How does a small helical protein hold on to a surface that mixes charge and grease? Our target, a DUF6471 domain-containing protein from Chitinibacteraceae, presents lysines, a tyrosine, aliphatic side chains and a short loop close together. A binder has to cover the nonpolar parts without stranding the polar ones. Every structure and every verdict on binding here comes from computation, with nothing measured.

Here is the target: MEEPQESVNNEKKKQRQIAEDWEQHAKRILKAELVLSGMTYQVLANKLADMGIKDSPTAIANRISRGKFSFAFFLQCMAAMEVAEIQLKENRLSGPYSALSGLR

And here is our starting minibinder, 91 residues long: MKEEDLDKKKGGLMEKLPKIKKAKKKDIEEIEKLIEEAEKLIKELKEKAEEEEEEDDEEEEEEIEFLEAMIEDAEDHKKLLEMILEAVEAQ

Folding the sequences together gives this model.
Amino acid sequence: MEEPQESVNNEKKKQRQIAEDWEQHAKRILKAELVLSGMTYQVLANKLADMGIKDSPTAIANRISRGKFSFAFFLQCMAAMEVAEIQLKENRLSGPYSALSGLR
Amino acid sequence: MKEEDLDKKKGGLMEKLPKIKKAKKKDIEEIEKLIEEAEKLIKELKEKAEEEEEEDDEEEEEEIEFLEAMIEDAEDHKKLLEMILEAVEAQ
Repeated sequence: MEEPQESVNNEKKKQRQIAEDWEQHAKRILKAELVLSGMTYQVLANKLADMGIKDSPTAIANRISRGKFSFAFFLQCMAAMEVAEIQLKENRLSGPYSALSGLR
Repeated sequence: MKEEDLDKKKGGLMEKLPKIKKAKKKDIEEIEKLIEEAEKLIKELKEKAEEEEEEDDEEEEEEIEFLEAMIEDAEDHKKLLEMILEAVEAQ
């Protein structure tokens, strides 16, 4: 009979893949707003600094790209871009962006 | 060109997107021009990333990641323009 350890490792691998998928989803939501805003990372960094986040444009861009940012950071970015609402429908379909694989 | 200048060029290109969302057949030439500008920016970003790979320091890796993030942004923008163009041509 095979060891329970191999079954546990397969479950851990599956959970990691699920987490990575959701991290990519979070990234796509934030990037969609950023692309639509046309805001540079320098301007975003300046606005986040006014909110107490003192990171370089490079560090901010890289944090966003990794998708592992906190929800608080996400909200600060929405505030910086003056986004009042976003749609979190499962299919992520809205207007002309419905075919863009996760862009709003 | 420095990464900061490329970030600024990217922002300038992306600002034009709201005007194109309601594009008509008369706008096809402008949309095609914007796609070409996006392709030029992507090429510039990739060339800068290759230049950074030739340097051997820790700051290099952070700058390459930054450039790759901007490449992804520019490619997403280009994809959106291409979808708009296709929709307009089908009108």

It engages through its first and third helices. From helix 1, Asp7, Lys10 and Met14 meet the target between Val35 and Gln42. From helix 3, Phe66 and Met70 lie against the target's Tyr41, while Glu72 and Asp73 face its lysines. Each step mutates the running best, initially this design, and is compared with it.

We begin with Lys8Met in helix 1, which is predicted to weaken affinity. Lysine only grazes the target's Thr40, and so does methionine, so the added hydrophobicity buys no packing. Elsewhere, the binder's Ala69 loses its backbone hydrogen bond to the target's Lys31, though the local contacts don't tell us why.

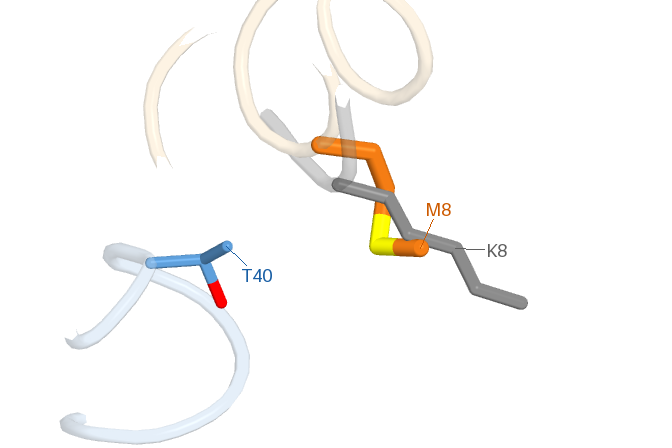
Lys8Met beside the target's Thr40, with the old side chain gray, the new one orange and target residues blue, as in all the close-ups. In every panel, a dashed line is a polar contact in that particular model; the description keeps to bonds found in a majority of the models.

Step two combines Asp73Leu and Leu80Gly in helix 3, and the prediction is strongly affinity-reducing. Asp73 forms a salt bridge with the target's Lys31 and a hydrogen bond with Tyr41, neither possible for a leucine side chain. Leu80 rests on the target's Tyr97 and Leu100, where glycine offers nothing to pack. The variant cannot be placed reliably, and either mutation could be responsible.

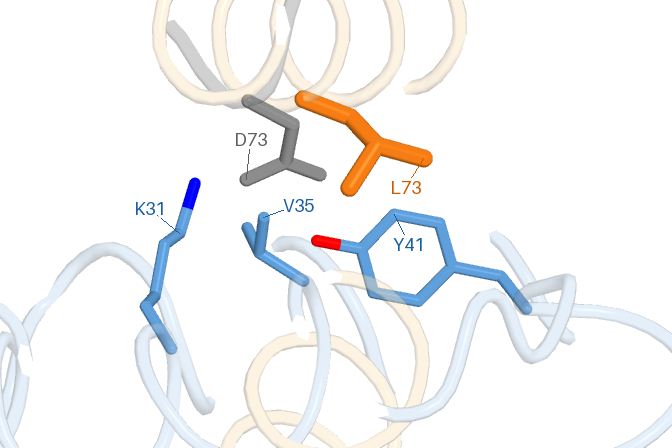
Asp73Leu laid onto the earlier design's pose, with the target's Lys31, Val35 and Tyr41.

Leu80Ile, on its own, comes out about level with the running best in predicted binding. Isoleucine keeps the contacts with the target's Tyr97 and Leu100, and the binder's Asp73 picks up Val35. This patch apparently accepts either aliphatic shape. With no clear gain, leucine stays.

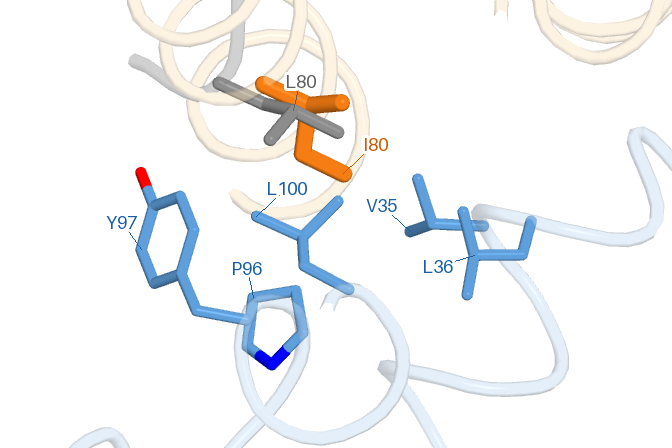
Leu80Ile with the target's Val35, Leu36, Pro96, Tyr97 and Leu100.

Next is Phe66Tyr, which weakens modelled affinity. The phenylalanine sits against the target's Tyr41, Thr58 and Ala61, and its backbone hydrogen-bonds to Asn62. Add just a hydroxyl and the binding geometry becomes uncertain. Perhaps there is no room, or no partner, for that polar tip.

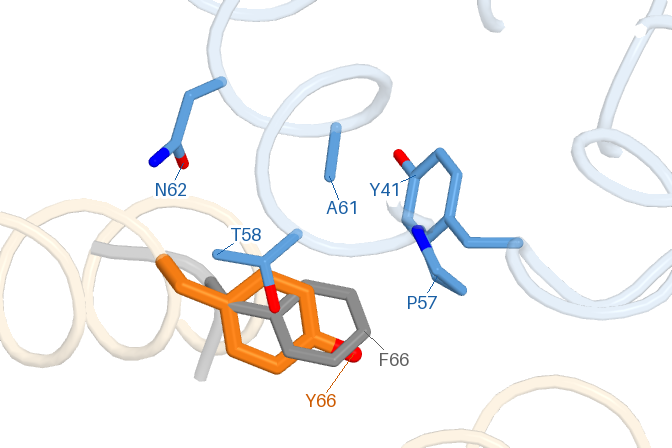
Phe66Tyr among the target's Tyr41, Pro57, Thr58, Ala61 and Asn62.

Step five pairs Lys21Phe with Glu62Tyr, and the computed effect is heavily affinity-reducing. Lys21, in helix 1, leans on the target's Tyr97; Glu62, in helix 3, makes a backbone hydrogen bond to the target's Asn62. Two flexible, charged side chains become bulky rings, and no dependable complex emerges. We cannot separate their effects.

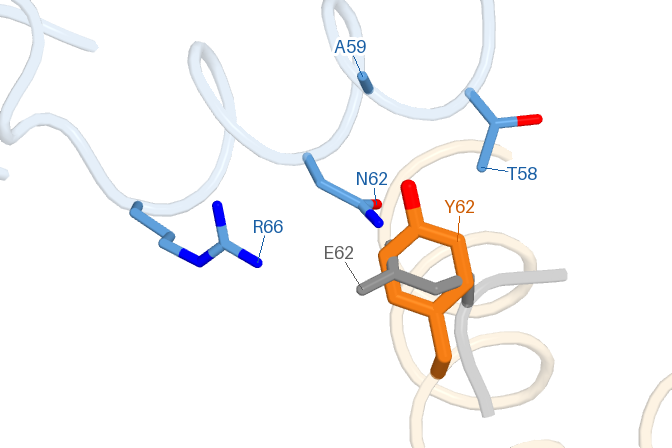
Glu62Tyr with the target's Thr58, Ala59, Asn62 and Arg66.

Ala69Leu lands far below the running best in predicted affinity. Notice that the alanine's backbone hydrogen-bonds to the target's Lys31, so helix 3 comes close to the target here. Leucine leaves the model without a settled orientation, plausibly because its larger side chain obstructs that approach.

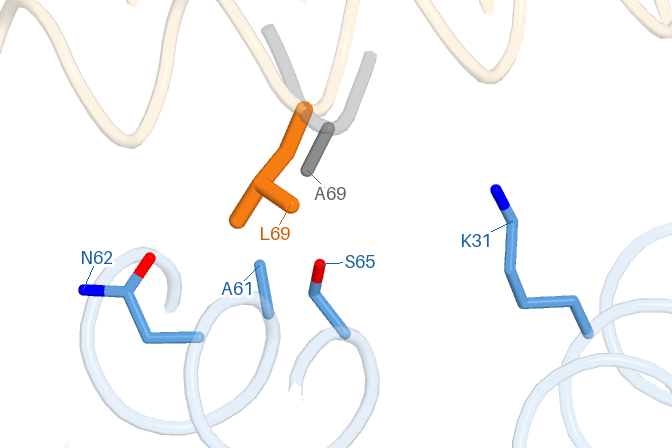
Ala69Leu with the target's Lys31, Ala61, Asn62 and Ser65.

Back at position 66, Phe66His is expected to weaken affinity sharply. Histidine is still aromatic, but smaller and more polar than the ring that covered the target's Tyr41, Thr58 and Ala61, and its placement is unreliable. Taken with tyrosine, this suggests that aromaticity alone is insufficient.

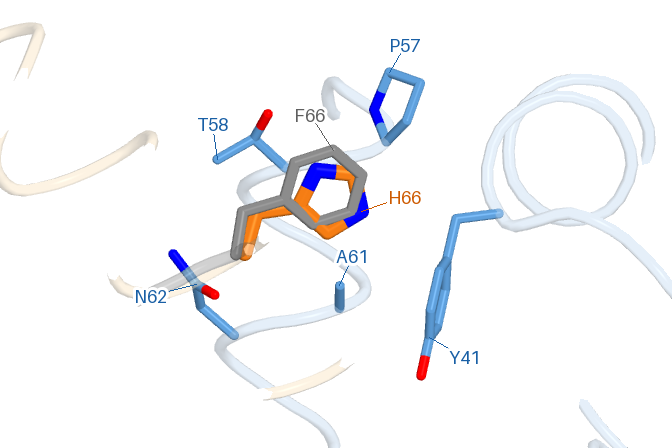
Phe66His laid onto the earlier design's pose, with the target's Tyr41, Pro57, Thr58, Ala61 and Asn62.

For Leu17Asn in helix 1, the prediction is severely affinity-reducing. Leucine only brushes the target's Leu36 and Tyr97, so direct contacts hardly explain why the variant has no trustworthy binding mode. Asparagine is polar and a poor helix former, and may unsettle the binder itself.

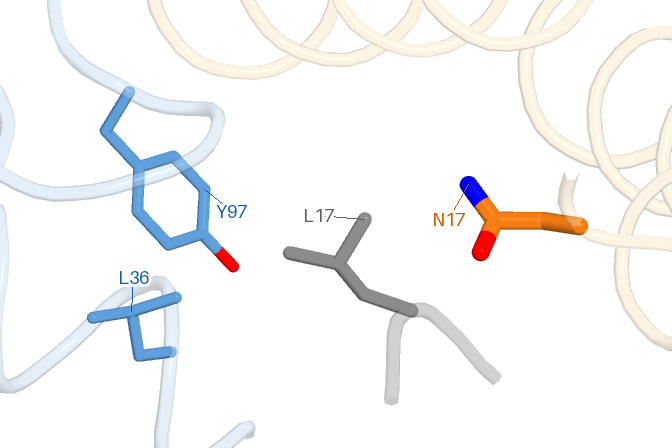
Leu17Asn laid onto the earlier design's pose, with the target's Leu36 and Tyr97.

Step nine takes Lys21Phe with His77Trp, and predicted binding falls below the running best. Lys21 starts against the target's Tyr97, and His77, in helix 3, just reaches Val35. Large aromatics might seem suited to such neighbours, yet the resulting complex is uncertain. Lys21Phe again has a companion, so its own effect stays unknown.

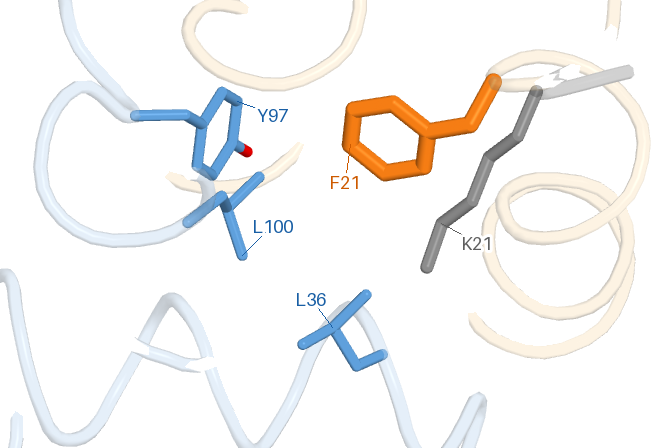
Lys21Phe with the target's Leu36, Tyr97 and Leu100.

Met83Gln, further along helix 3, improves predicted affinity. Methionine packs against the target's Ala99, whereas glutamine only skims Leu100. Meanwhile, the binder's Leu80 and Ile84 both gain contact with the target's Leu103. A polar residue at this edge may let its hydrophobic neighbours settle differently. We carry Gln83 forward in a new running best.

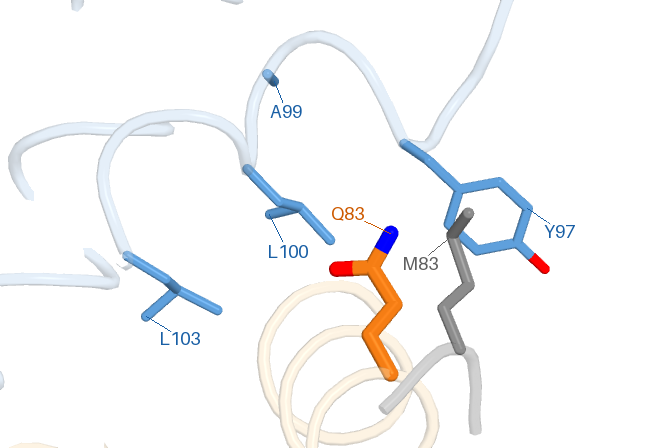
Met83Gln with the target's Tyr97, Ala99, Leu100 and Leu103.

Now Glu72Asp, which is computed to be strongly affinity-reducing. Glutamate reaches from helix 3 to form salt bridges with the target's Lys27 and Lys31. Aspartate has the same charge and one less methylene, and the model no longer finds a convincing fit. Reach probably matters, and aspartate's lower helix propensity may add to the cost.

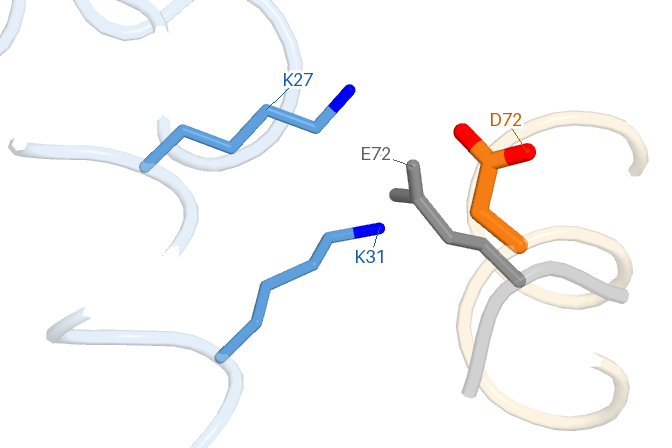
Glu72Asp with the target's Lys27 and Lys31.

Step twelve, Ala69Arg with Met70His, drops far below the running best in modelled binding. Arginine brings bulk and positive charge to where the binder's backbone meets the target's Lys31, while histidine replaces a pliable, nonpolar contact with Tyr41. The variant's position is unresolved, and both mutations are plausible causes.

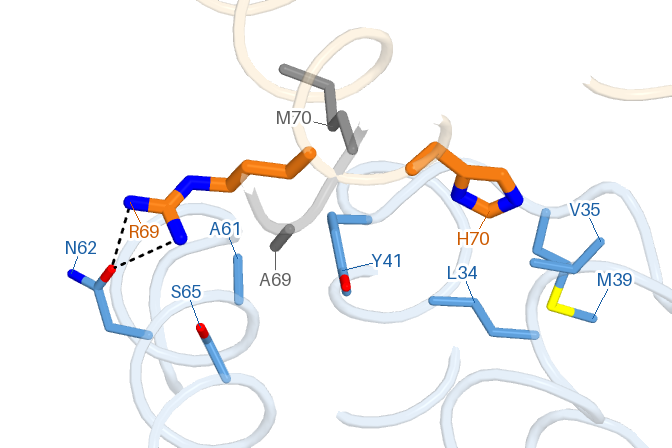
Ala69Arg and Met70His with the target's Leu34, Val35, Met39, Tyr41, Ala61, Asn62 and Ser65.

Glu65Gly, also in helix 3, is predicted to improve affinity. Glutamate lies against the target's Asn62 and forms a salt bridge with Arg66; glycine keeps only a faint touch on Asn62. The backbone hydrogen bond from the binder's Phe66 to Asn62 disappears too, as does Ile84's contact with the target's Leu103. These losses don't explain the gain, but they suggest that this salt bridge is dispensable. Gly65 joins the running best.

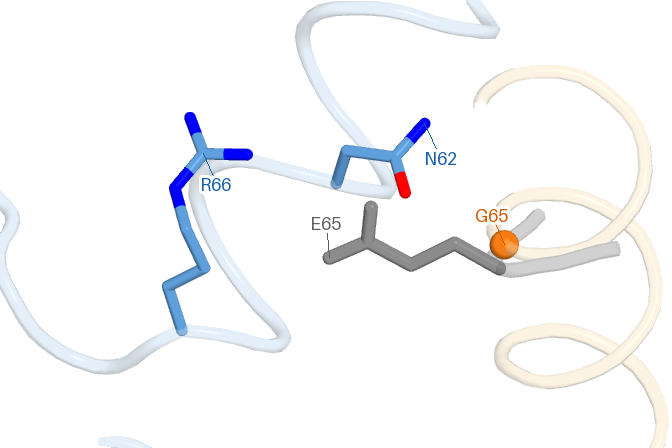
Glu65Gly with the target's Asn62 and Arg66.

Step fourteen brings Glu15Pro and Ala69Gly, a pair predicted to be heavily affinity-reducing. Glu15, in helix 1, lightly touches the target's Gly38, and Ala69 makes that backbone bond to Lys31. No credible arrangement is found for the variant. Proline interrupts helical hydrogen bonding and glycine loosens a helix, so either could disturb the scaffold.

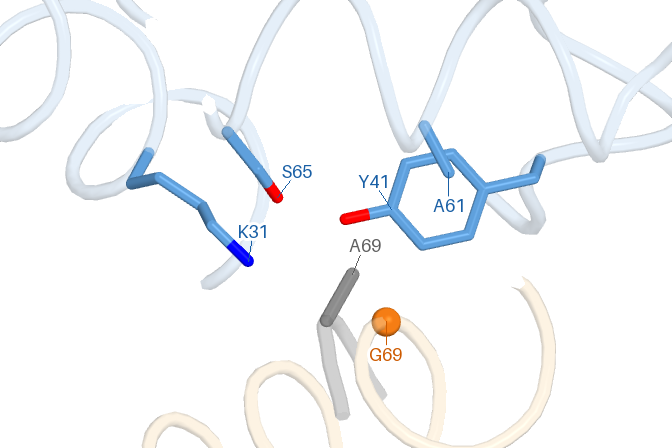
Ala69Gly laid onto the earlier design's pose, with the target's Lys31, Tyr41, Ala61 and Ser65.

Glu15Gln together with Glu63Ser rises above the running best in computed affinity. Where glutamate hardly met the target's Gly38, glutamine packs against it and hydrogen-bonds to its backbone, and the binder's Met14 gains contact there too. An amide can donate a hydrogen bond, which a carboxylate cannot. In helix 3, Ser63 gives up a marginal contact with the target's Thr58. The new bond is an attractive explanation, but neither mutation is tested alone. Both go forward.

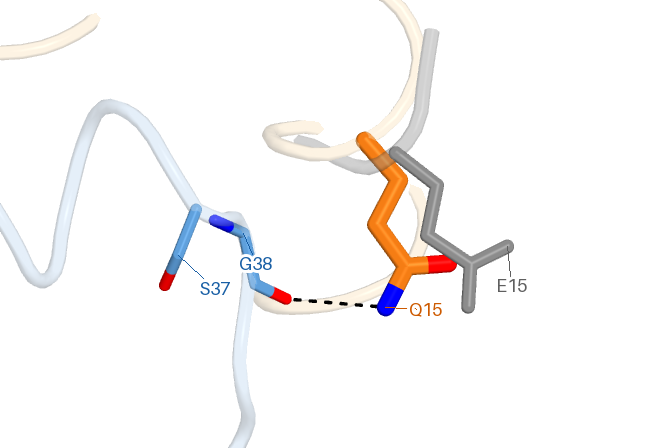
Glu15Gln with the target's Ser37 and Gly38.

Next door, Met14Phe greatly weakens predicted affinity. Methionine spans the target's Val35 and Gly38; phenylalanine keeps Val35 and loses Gly38. The likely lesson is shape: a flexible chain can follow the surface from helix into loop, where a rigid ring cannot.

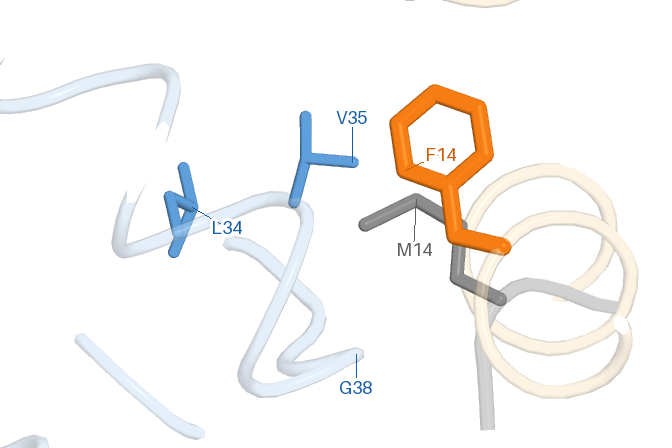
Met14Phe with the target's Leu34, Val35 and Gly38.

Phe66Leu is, by prediction, strongly affinity-reducing. In this running best, the ring touches the target's Pro57 as well as Tyr41, Thr58 and Ala61. Leucine is nonpolar but smaller and branched, and yields no reliable complex. With tyrosine and histidine in mind, we can infer that this site prefers phenylalanine's particular combination of size, flatness and hydrophobicity.

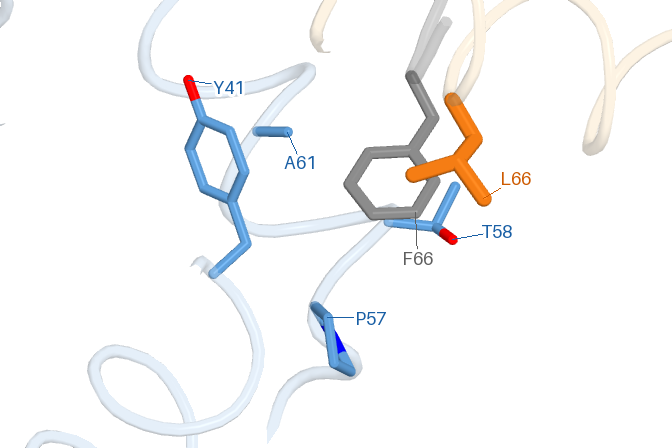
Phe66Leu laid onto the earlier design's pose, with the target's Tyr41, Pro57, Thr58 and Ala61.

Asp7Leu places the design far below the running best in expected affinity. Aspartate, early in helix 1, nestles against the target's Thr40 and Tyr41 and hydrogen-bonds to the backbone of Tyr41 and Gln42. That resembles a helix cap, a carboxylate satisfying exposed backbone amides. Leucine cannot do this, which may be why its binding geometry is left in doubt.

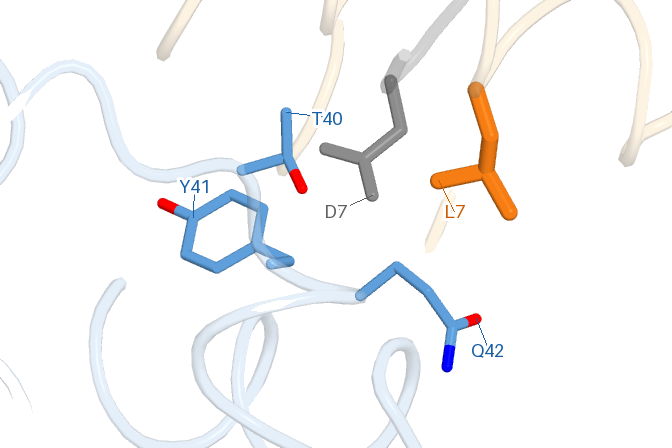
Asp7Leu with the target's Thr40, Tyr41 and Gln42.

Leu17Tyr leaves predicted affinity about as it is. Tyrosine turns a glancing contact with the target's Leu36 into real packing, without a clear benefit, so leucine stays. Set beside asparagine, this suggests that the position needs a sizeable, largely hydrophobic side chain, with some freedom in shape.

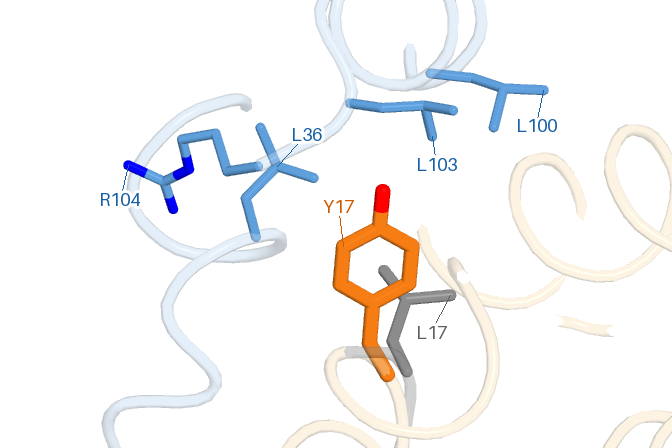
Leu17Tyr with the target's Leu36, Leu100, Leu103 and Arg104.

So the overall best carries Glu15Gln, Glu63Ser, Glu65Gly and Met83Gln. It is predicted to bind far better than the starting design, and its interface is modelled with confidence.

Here is its sequence: MKEEDLDKKKGGLMQKLPKIKKAKKKDIEEIEKLIEEAEKLIKELKEKAEEEEEEDDEEEEESIGFLEAMIEDAEDHKKLLEQILEAVEAQ

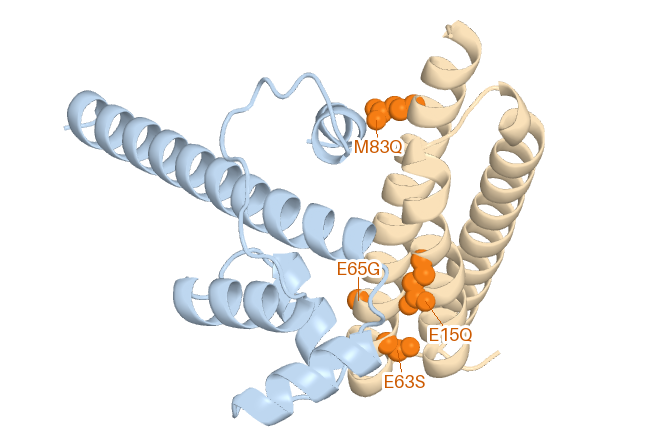
The whole final complex, with the target pale blue, the binder pale orange and the side chains that differ from the start as orange spheres.

What, then, does this target want? The predictions favor a binder that surrounds the target's Tyr41, using Phe66 as a flat, nonpolar anchor, supported by Lys10 and Met70. They favor acids facing the target's Lys27 and Lys31: a full-length glutamate at binder position 72, and Asp73, which also bonds to Tyr41, although it is never mutated alone. Alanine remains the preferred residue at 69, where helix 3 comes close.

Along helix 1, they favor aspartate at 7 for the target's backbone, flexible methionine at 14, and a substantial hydrophobic residue at 17. Glutamine at 15 bonds to the target's Gly38, sharing its credit with Ser63. Around the edges of the site, position 80 accepts leucine or isoleucine, and glutamine at 83 and glycine at 65 are preferred despite making little contact.

The predictions argue against swapping out Phe66, shortening Glu72, crowding position 69, stiffening position 14, or trading Asp7's hydrogen bonds for grease. On this surface, they favor precise fit over simply adding hydrophobic bulk.